# Side-chain swaps in an antibody Fv against a fungal DRBM domain

The target is a DRBM domain-containing protein from Fistulina hepatica ATCC 64428.

Target sequence: MNNQHIDGSVRLNNYLQAKNRLNALNYEQYMEGPRNAPTWTVRVKIDGVVLGSASGRQIHIARDLAANQALETLIQAWGY

Starting Fv, with each chain numbered sequentially: VH: QVQLVQSGGGVVQPGRSLKLSCLASGYTFGDYDMNWVKQRPGRGLEWIGRIDPKGSEIHYNQDFKDRFTISRDKSKNTLYLQMNSLRPEDTAVYYCARQTLLSFYDWGQGTLVTVSS VL: DIQMTQSPSTLSASVGDRVTITCKASENIGYNLSWYQQKPGKAPKLLIYGVRELKTGVPSRFSGSGSGTDFTLTISSLQPDDFATYYCGQIRNNLFTFGQGTKVEVK

Predicted structure:
């Protein structure tokens, strides 16, 4: 059973690699709330600009969701 | 320090051709998209086109697609604009620009092209 | 295919004034907007990318805001060096489009 948002980080990496822009990619992440029920926020920055942001109970899901948002923004700008 | 040094402009008659050059230094030329931008006297900026780092993907403003060709030579760190069938409305300053992901981060000094009879 | 409309086309201002320039996109462009400054006889230079991110060396009196279709460049206290023409620019579907420019001139 695979969650489609799990592929977000891989898809973003592949897209940026194809555009020779992988070095522009940075992730910021932080946690809030109680340690036994944290909320993770992940921000995807490209050239210092936040292009994707997501929050959730599991950091890897939040990361993939943020990555998918950033990818959609880039595809809107640059195409496939 | 990034520098884009332009050359190749001048005065030409209508119907002739001209090739502009943009010599890049201070960064890895093959890592960035490069662009050409036109500015007619007293007018705004008009994007001409963009070429990817490998030279395999080129996108044009439709107004220029038939007459202008963008190319690059990585061995010479040089971007080119080939302009054919020049018209008086092509009289302008032409800029090259290095693109980061979202913007034209560095600009050349501009090259004046004058098309007159 | 995206149209970028700047307002106003010309703005007369004095040193110390708060200056606001707007840029409206014909379609949602998210955060794919930049601002450029150009002085007569000079190449444009980048001020702001990604709506609000200052290029290194740009004074903090410049700021950008907005998202989607409506964007603003603000100069909090106009300085003599700021009399220039300002352009917004955007990328969508591999195409760049500039606004028509806003000239900020001495009152």
């Amino acid at each position: 059973m695979n969650n489609q948002h799990i592929d977000g980080s891989v898809r973003l990496n592949n897209y940026l690699q194809a555009k020779n822009r992988l070095n522009a990619l940075n992730y910021e992440q932080y946690m809030e709330g109680p340690r036994n029920a944290p909320t993770w926020t992940v921000r995807v920055k490209i050239d210092g600009v936040v292009l994707g942001s997501a929050s959730g109970r599991q950091i890897h899901i939040a990361r993939d969701l943020a990555a998918n948002q950033a990818l959609e923004t880039l595809i809107q700008a640059w195409g496939y | 320090q990034v520098q884009l040094v332009q050359s190749g402009g001048g005065v030409v008659q209508p119907g002739r051709s001209l090739k502009l050059s943009c010599l890049a230094s201070g960064y890895t030329f093959g890592d960035y998209d490069m662009n050409w931008v036109k500015q007619r006297p007293g007018r705004g900026l008009e994007w001409i086109g963009r070429i990817d780092p490998k030279g395999s993907e080129i996108h044009y403003n439709q107004d220029f697609k038939d007459r202008f060709t963008i190319s690059r030579d990585k061995s010479k760190n040089t971007l080119y604009l080939q302009m054919n069938s020049l018209r008086p409305e092509d009289t302008a300053v032409y800029y090259c620009a290095r693109q980061t992901l979202l913007s034209f981060y560095d600009w050349g000094q501009g090259t004046l092209v004058t098309v007159s009879s | 295919d995206i149209q970028m409309t700047q307002s106003p086309s010309t703005l007369s201002a004095s040193v110390g004034d708060r200056v606001t320039i707007t840029c409206k996109a014909s379609e949602n462009i998210g955060y794919n907007l930049s601002w450029y400054q150009q002085k007569p006889g000079k190449a444009p230079k980048l001020l702001i990318y990604g709506v609000r991110e200052l290029k290194t060396g740009v004074p903090s009196r410049f700021s950008g805001s907005g998202s989607g279709t409506d964007f603003t460049l603000t100069i909090s206290s106009l300085q003599p060096d700021d009399f220039a023409t300002y352009y917004c620019g955007q990328i969508r579907n591999n195409l760049f489009t500039f606004g028509q420019g806003t000239k900020v001139e001495v009152k």

Every structure and effect described here is predicted, and none rests on a binding measurement.

## The heavy and light loops

The first mutant combines heavy P53H, L101K and L102V with light N93E. The starting design, its parent, has no reliable docking position, so the old residues have no assignable contacts. The mutant ranks worse and is dropped. It also fails to dock convincingly, leaving no structural explanation.

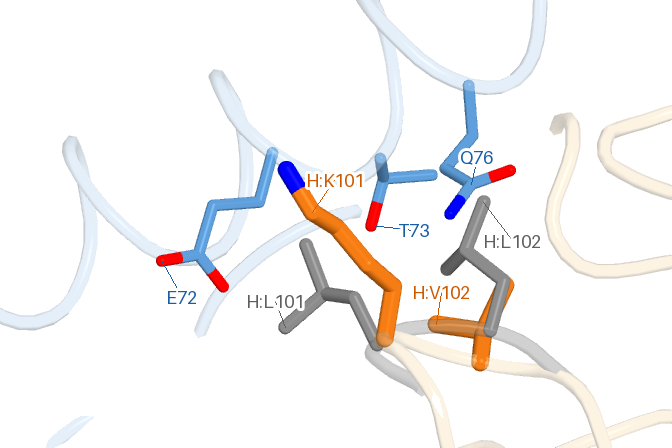
Heavy L101K and L102V near target E72, T73 and Q76, with the old binder laid onto the new pose; old side chains are gray, new ones orange and target residues blue. Only one of the repeated predictions is pictured each time, with dashes for its possible hydrogen bonds; the text counts only contacts that most of the models share.

Mutant 2 makes light G30N, N32F, R92S and N93K in the same undocked parent. It ranks better and becomes the parent. A defined interface appears along a target helix: light N30 rests on target T73, light F32 covers target T73 and A77, and light S92 meets target A77, to which light K93 makes a backbone-to-backbone hydrogen bond. An aromatic ring plausibly suits these small side chains, though the four swaps share the credit.

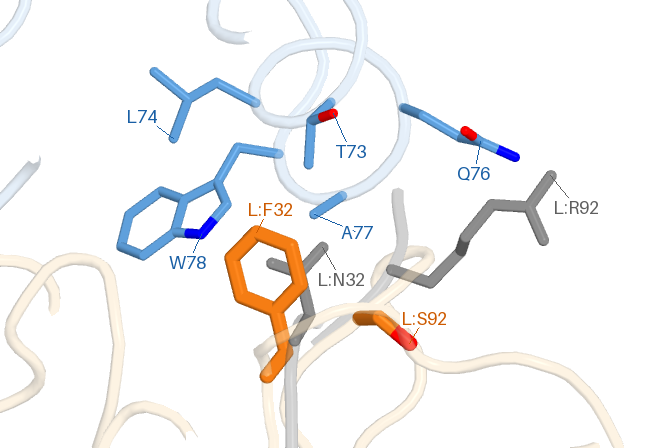
Light N32F and R92S beside target T73, L74, Q76, A77 and W78.

## Around target N20 and R21

Heavy Y32F and Q99S replace residues that lie against target R21 and W78, respectively. Predicted binding is stronger, and both swaps are kept. Each new residue only grazes target R21, and light Y49 loses its packing on target D47, so the contacts do not explain the gain.

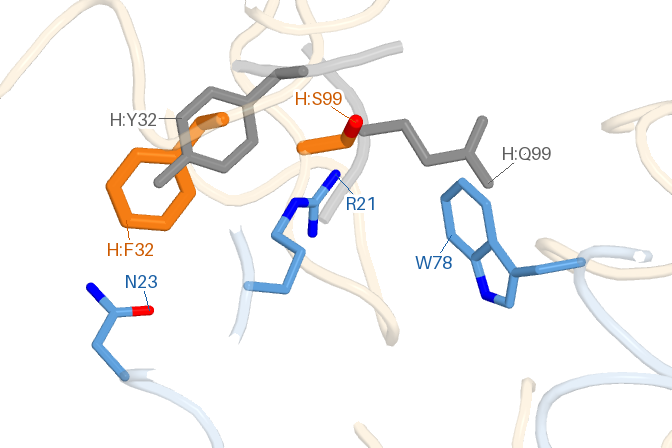
Heavy Q99S and Y32F with target R21, N23 and W78.

Mutant 4 carries heavy D31Y, R50K, L101R and L102I. In the parent, heavy D31 hydrogen-bonds to target N20, heavy R50 leans on target W78, and heavy L102 on target V49. Heavy L101 nestles among target R21, I46 and W78, its backbone bonding to the tryptophan. The set is predicted to impair binding severely, and no reliable pose remains. One suspect is the arginine at heavy 101, which would bring positive charge into a greasy site beside target R21.

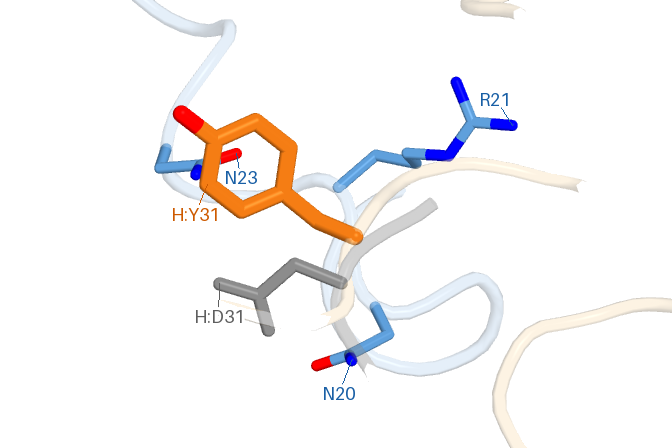
Heavy D31Y near target N20, R21 and N23, with the mutant laid onto the parent's pose.

## The target strand at V49 and L51

Next come heavy E57F and light N30T, Y31D and E53D. Heavy E57 brushes target K19 and Y80, and light N30 brushes target Q76. Light Y31 covers target V49 and L51, while light E53 rests on target V49. This mutant ranks far worse and loses its defined docking. The short aspartates may cover the hydrophobic strand poorly, but neither is tested alone.

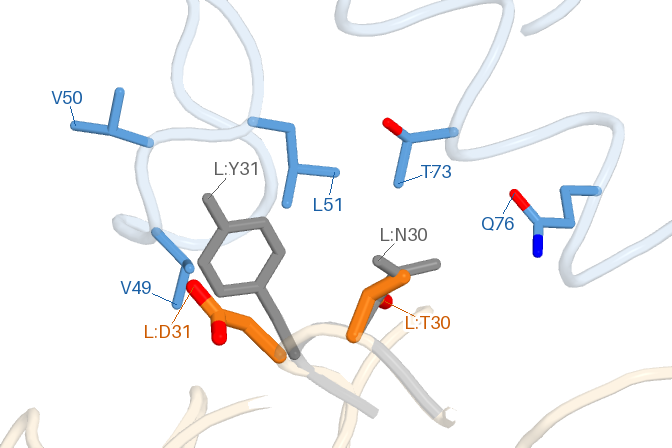
Light N30T and Y31D near target V49, V50, L51, T73 and Q76.

Mutant 6 joins heavy G30T to light Y31E and N94G. Heavy G30 has no lasting contact, and light Y31 lies across target V49 and L51. Light N94 bonds to the backbones of target A77 and W78 and packs against the tryptophan. The combination is computed to be favorable and becomes the parent. The heavy T30 backbone now bonds to target N20, and light G94 keeps the bond to target A77. Light E31 still reaches target L51, which light F32 now touches too. Glutamate's longer chain may provide packing that aspartate could not.

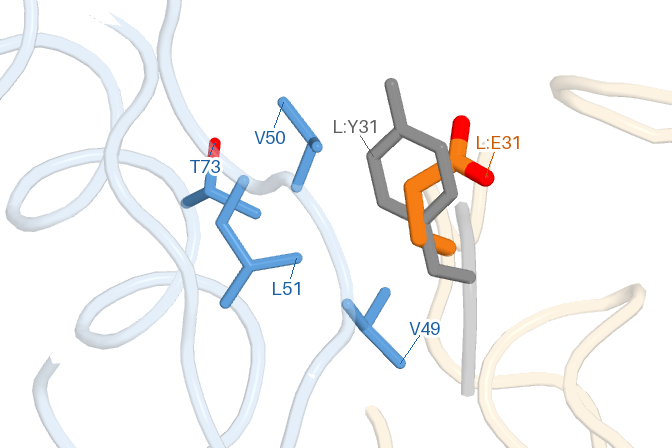
Light Y31E with target V49, V50, L51 and T73.

## The loops flanking target W78

Light E53Y, G94H and F96Y alter residues that respectively touch target V49, bond to the target A77 backbone and pack on target W78. The result is expected to be a much weaker binder. Both tyrosines keep the old contacts, but light H94 trades target A77 for W78. Light K93 loses a backbone bond to target Q76, light Y49 loses one to target D47, and light F32 leaves target L74. The added bulk may displace the light chain.

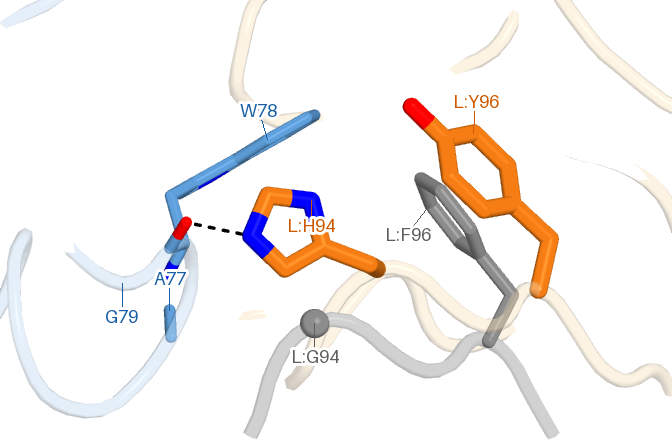
Light G94H and F96Y beside target A77, W78 and G79.

Mutant 8 pairs heavy F32E, at a ring lying on target R21, with heavy T100H, at a residue skimming target D47 and W78. Predicted binding is much weaker. Heavy E32 forms no salt bridge to target R21, and both new residues make only glancing contact. Heavy E57 gains a salt bridge to target K19, among other new contacts, but heavy T30 and light N30 lose their hold. The ring may supply packing that an opposite charge cannot replace.

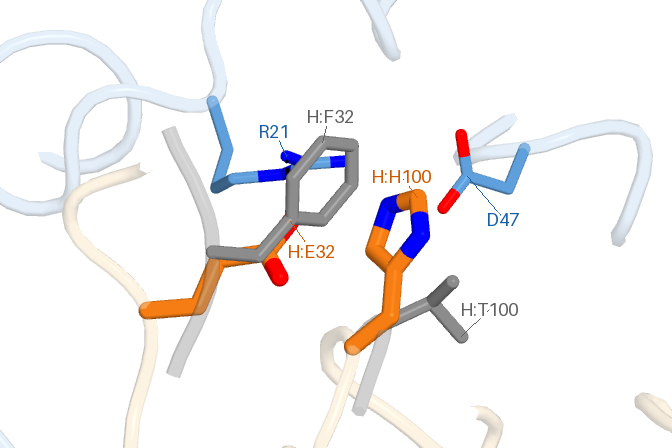
Heavy T100H and F32E with target R21 and D47.

Heavy F32I and L101A change that same ring on target R21 and the leucine among target R21, I46 and W78. The pair is computed to be strongly unfavorable, with no dependable pose. Alanine probably leaves a cavity where leucine linked three target residues, although the loss of the ring could matter too.

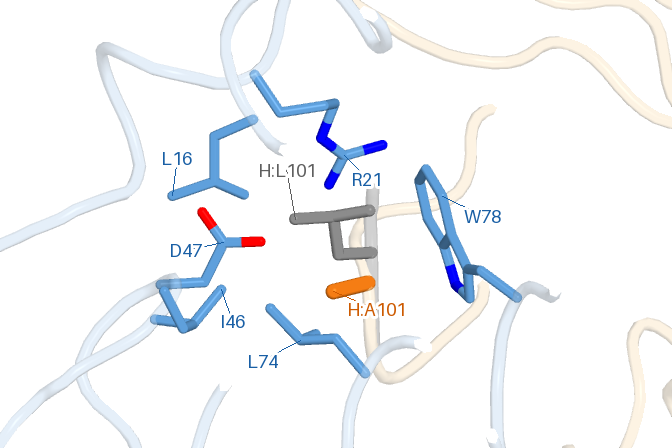
Heavy L101A amid target L16, R21, I46, D47, L74 and W78.

## Between the target's strand and helix

Mutant 10 carries heavy L102V and light E31P, G50L and I91L. Heavy L102 packs on target V49, which light G50 just reaches. Light E31 contacts target L51, and light I91 sits on target A77 and W78. The mutant ranks far worse. Light L91 keeps its partners and light L50 packs on target V49, but heavy V102 and light P31 leave theirs. Light N30 loses target T73 and Q76, and light F32 loses target L51. Proline may distort the loop carrying those two residues.

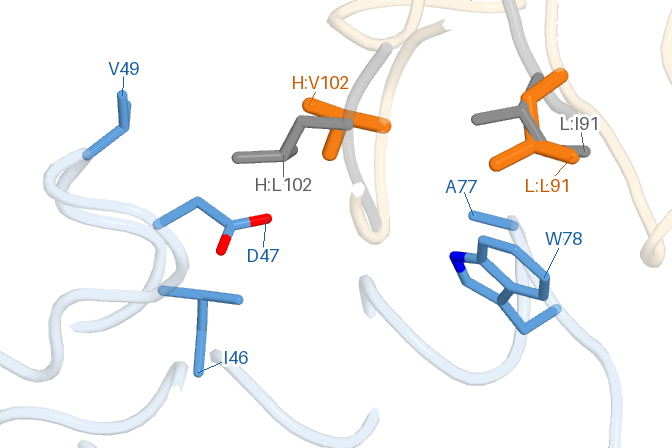
Light I91L and heavy L102V with target I46, D47, V49, A77 and W78.

Light N30Y and F32V come next. Light N30 touches target T73 and hydrogen-bonds to Q76, while light F32 spans target L51, T73, L74 and A77. Predicted binding is essentially unchanged, and the parent stays. Light V32 retains only target A77, but light Y30 spreads over target E72, T73 and Q76, and heavy L101 reaches target L74. These gains may offset the missing phenylalanine.

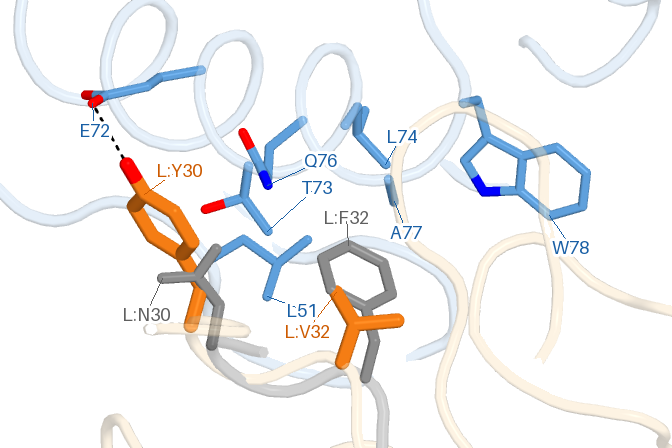
Light F32V and N30Y with target L51, E72, T73, L74, Q76, A77 and W78.

Mutant 12 makes light F32L, at the same broadly packed ring, and light G50R, at a glycine grazing target V49. These swaps are predicted to impair binding greatly. Light L32 holds only target A77. Light R50 packs on target V49 and L51 and bonds to the V50 backbone, yet heavy L101 loses target I46, heavy L102 loses target V49, and heavy T30 loses target N20. As with leucine earlier, bulk at light 50 may crowd heavy L102 off the strand.

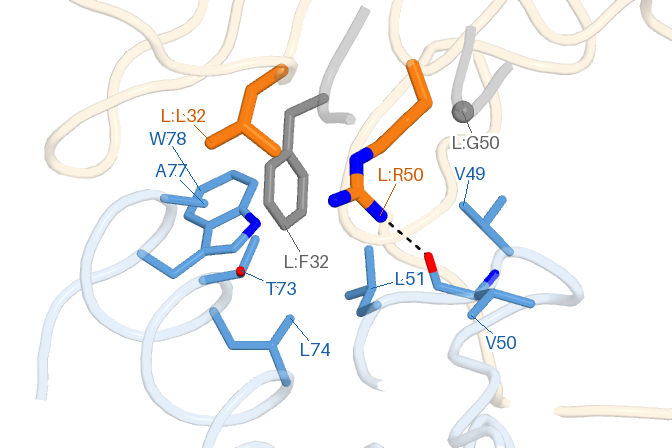
Light F32L and G50R with target V49, V50, L51, T73, L74, A77 and W78.

Mutant 13 combines heavy T30I, D33N and L102Y with light G94D. The heavy residues respectively bond to target N20, brush W78 and pack on V49, while light G94 bonds to target A77. Predicted binding is weaker. Heavy Y102 covers target I46, D47, V49 and L51 and bonds to the I46 backbone, but heavy L101 loses target I46 and light E53 loses target V49. Heavy I30 and light D94 make no lasting contact. The tyrosine may largely be taking over its neighbors' surface.

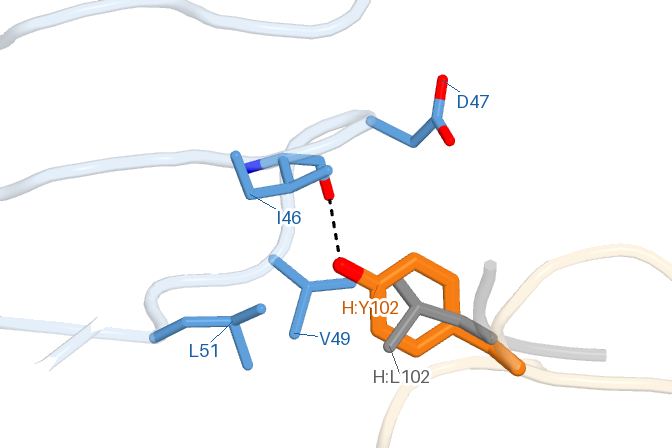
Heavy L102Y with target I46, D47, V49 and L51.

## The light loops along the target helix

Light N30G, R52S, I91V and S92T form mutant 14. Light N30 holds target T73 and Q76, and light R52 has no steady partner. Light I91 packs on target A77 and W78, and light S92 skims target Q76 and A77. A weaker binder is expected. Light G30 loses both partners and light V91 loses target A77, while the other two sites change little. Less coverage of the helix is the likely cost.

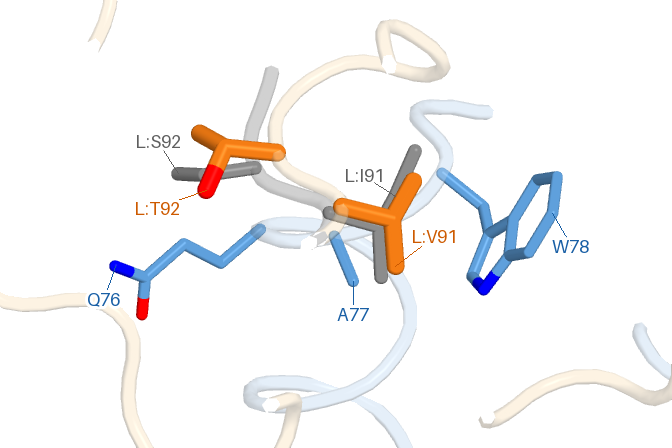
Light I91V and S92T beside target Q76, A77 and W78.

Heavy T30V and light E31K alter the residue bonded to target N20 and the one resting on target L51. The mutant ranks about level with the parent and is not kept. Heavy V30 trades its bond for packing on target N23. Light K31 covers target V49 and L51 and bonds to the V50 backbone, while light N30 loses its bond to target Q76. The tolerated charge reversal suggests that reach matters more than charge at light 31.

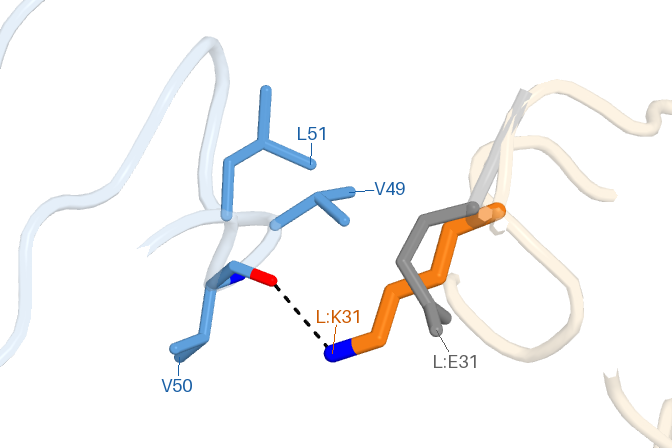
Light E31K with target V49, V50 and L51.

Mutant 16 pairs heavy T100P with light F32I. The threonine grazes target D47 and W78, and the phenylalanine spans target L51, T73, L74 and A77. It ranks far worse. Heavy P100 gains a backbone bond to target R21, but light I32 keeps only target L51 and T73. Heavy R50, light E31 and light Y49 also lose contacts. Reduced coverage at light 32 and a stiffened heavy loop could both contribute.

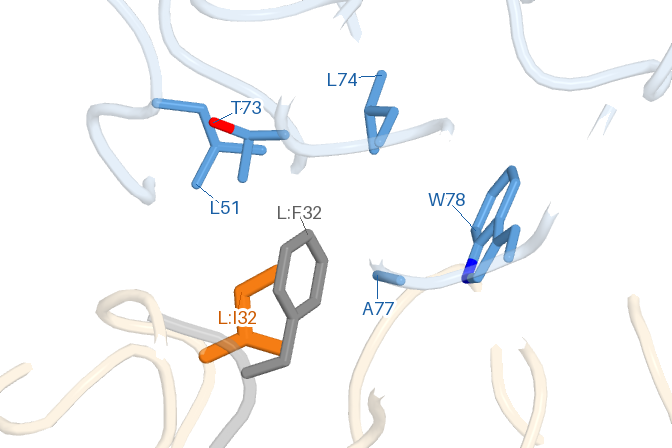
Light F32I with target L51, T73, L74, A77 and W78.

## The meeting of the heavy and light chains

Heavy F104L is a lone swap at a residue with no steady target contact. It is predicted to improve binding and is carried forward. The leucine makes no steady contact either, so the benefit is presumably indirect, perhaps through loop shape or packing between the chains.

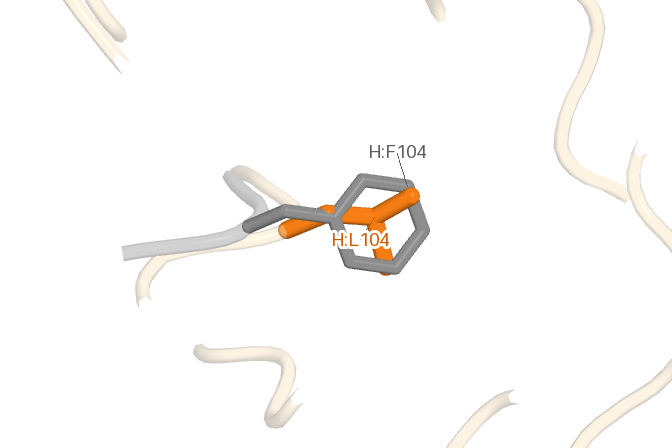
Heavy F104L, with no target residue close enough to be drawn.

Mutant 18 adds light L95R and F96W. Light L95 has no lasting partner, while light F96 packs on target W78. This mutant ranks better, and both swaps stay. Light R95 remains unengaged, and light W96 keeps the contact with target W78. Heavy D33 now packs on that tryptophan and forms a salt bridge with target R21, to which the heavy D31 backbone also bonds. The larger ring may help seat the target against the heavy chain, though neither swap is isolated.

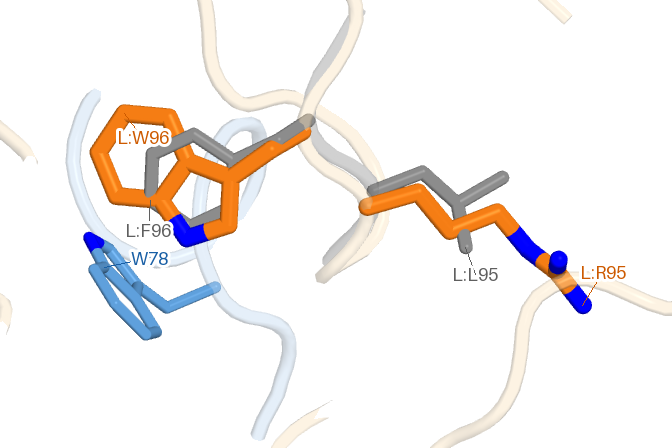
Light F96W and L95R with target W78.

## The whole interface

Mutant 18 is the best design overall, ranking far better than the start and with a confidently predicted interface. It carries heavy G30T, Y32F, Q99S and F104L, and light G30N, Y31E, N32F, R92S, N93K, N94G, L95R and F96W.

Final Fv: VH: QVQLVQSGGGVVQPGRSLKLSCLASGYTFTDFDMNWVKQRPGRGLEWIGRIDPKGSEIHYNQDFKDRFTISRDKSKNTLYLQMNSLRPEDTAVYYCARSTLLSLYDWGQGTLVTVSS VL: DIQMTQSPSTLSASVGDRVTITCKASENINEFLSWYQQKPGKAPKLLIYGVRELKTGVPSRFSGSGSGTDFTLTISSLQPDDFATYYCGQISKGRWTFGQGTKVEVK

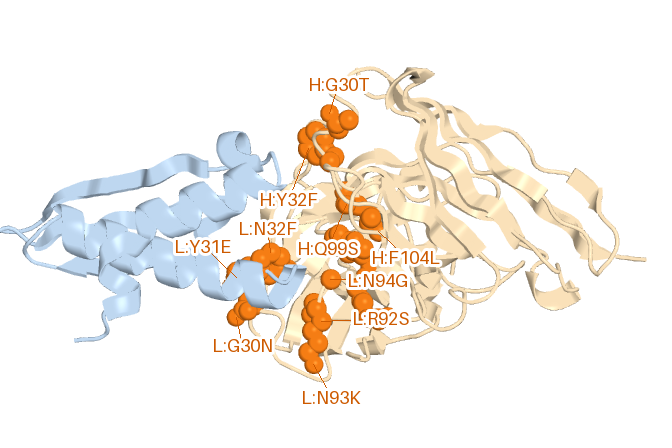
The whole final complex, with the target pale blue, the binder pale orange and side chains that differ from the start as orange spheres.

The predictions favor surrounding target W78 with hydrophobic side chains: leucine at heavy 101, isoleucine at light 91 and tryptophan at light 96. Target R21 is best met by a ring at heavy 32 and an aspartate at heavy 33. On the strand, they favor leucine at heavy 102 against target I46 and V49, supported by light Y49 and E53, and a long side chain of either charge at light 31.

Along the helix, the predictions favor phenylalanine at light 32, with a smaller residue tolerated only alongside tyrosine at light 30. Otherwise asparagine suits light 30, and backbone bonds from light K93 and G94 hold target Q76 and A77.

Because most swaps come in groups, the warnings are tentative. The predictions discourage charge or a tiny side chain at heavy 101, loss of the ring at heavy 32, bulk at light 50 or 94, and proline at light 31 or heavy 100. They also caution against adding contacts at one position at the expense of its neighbors.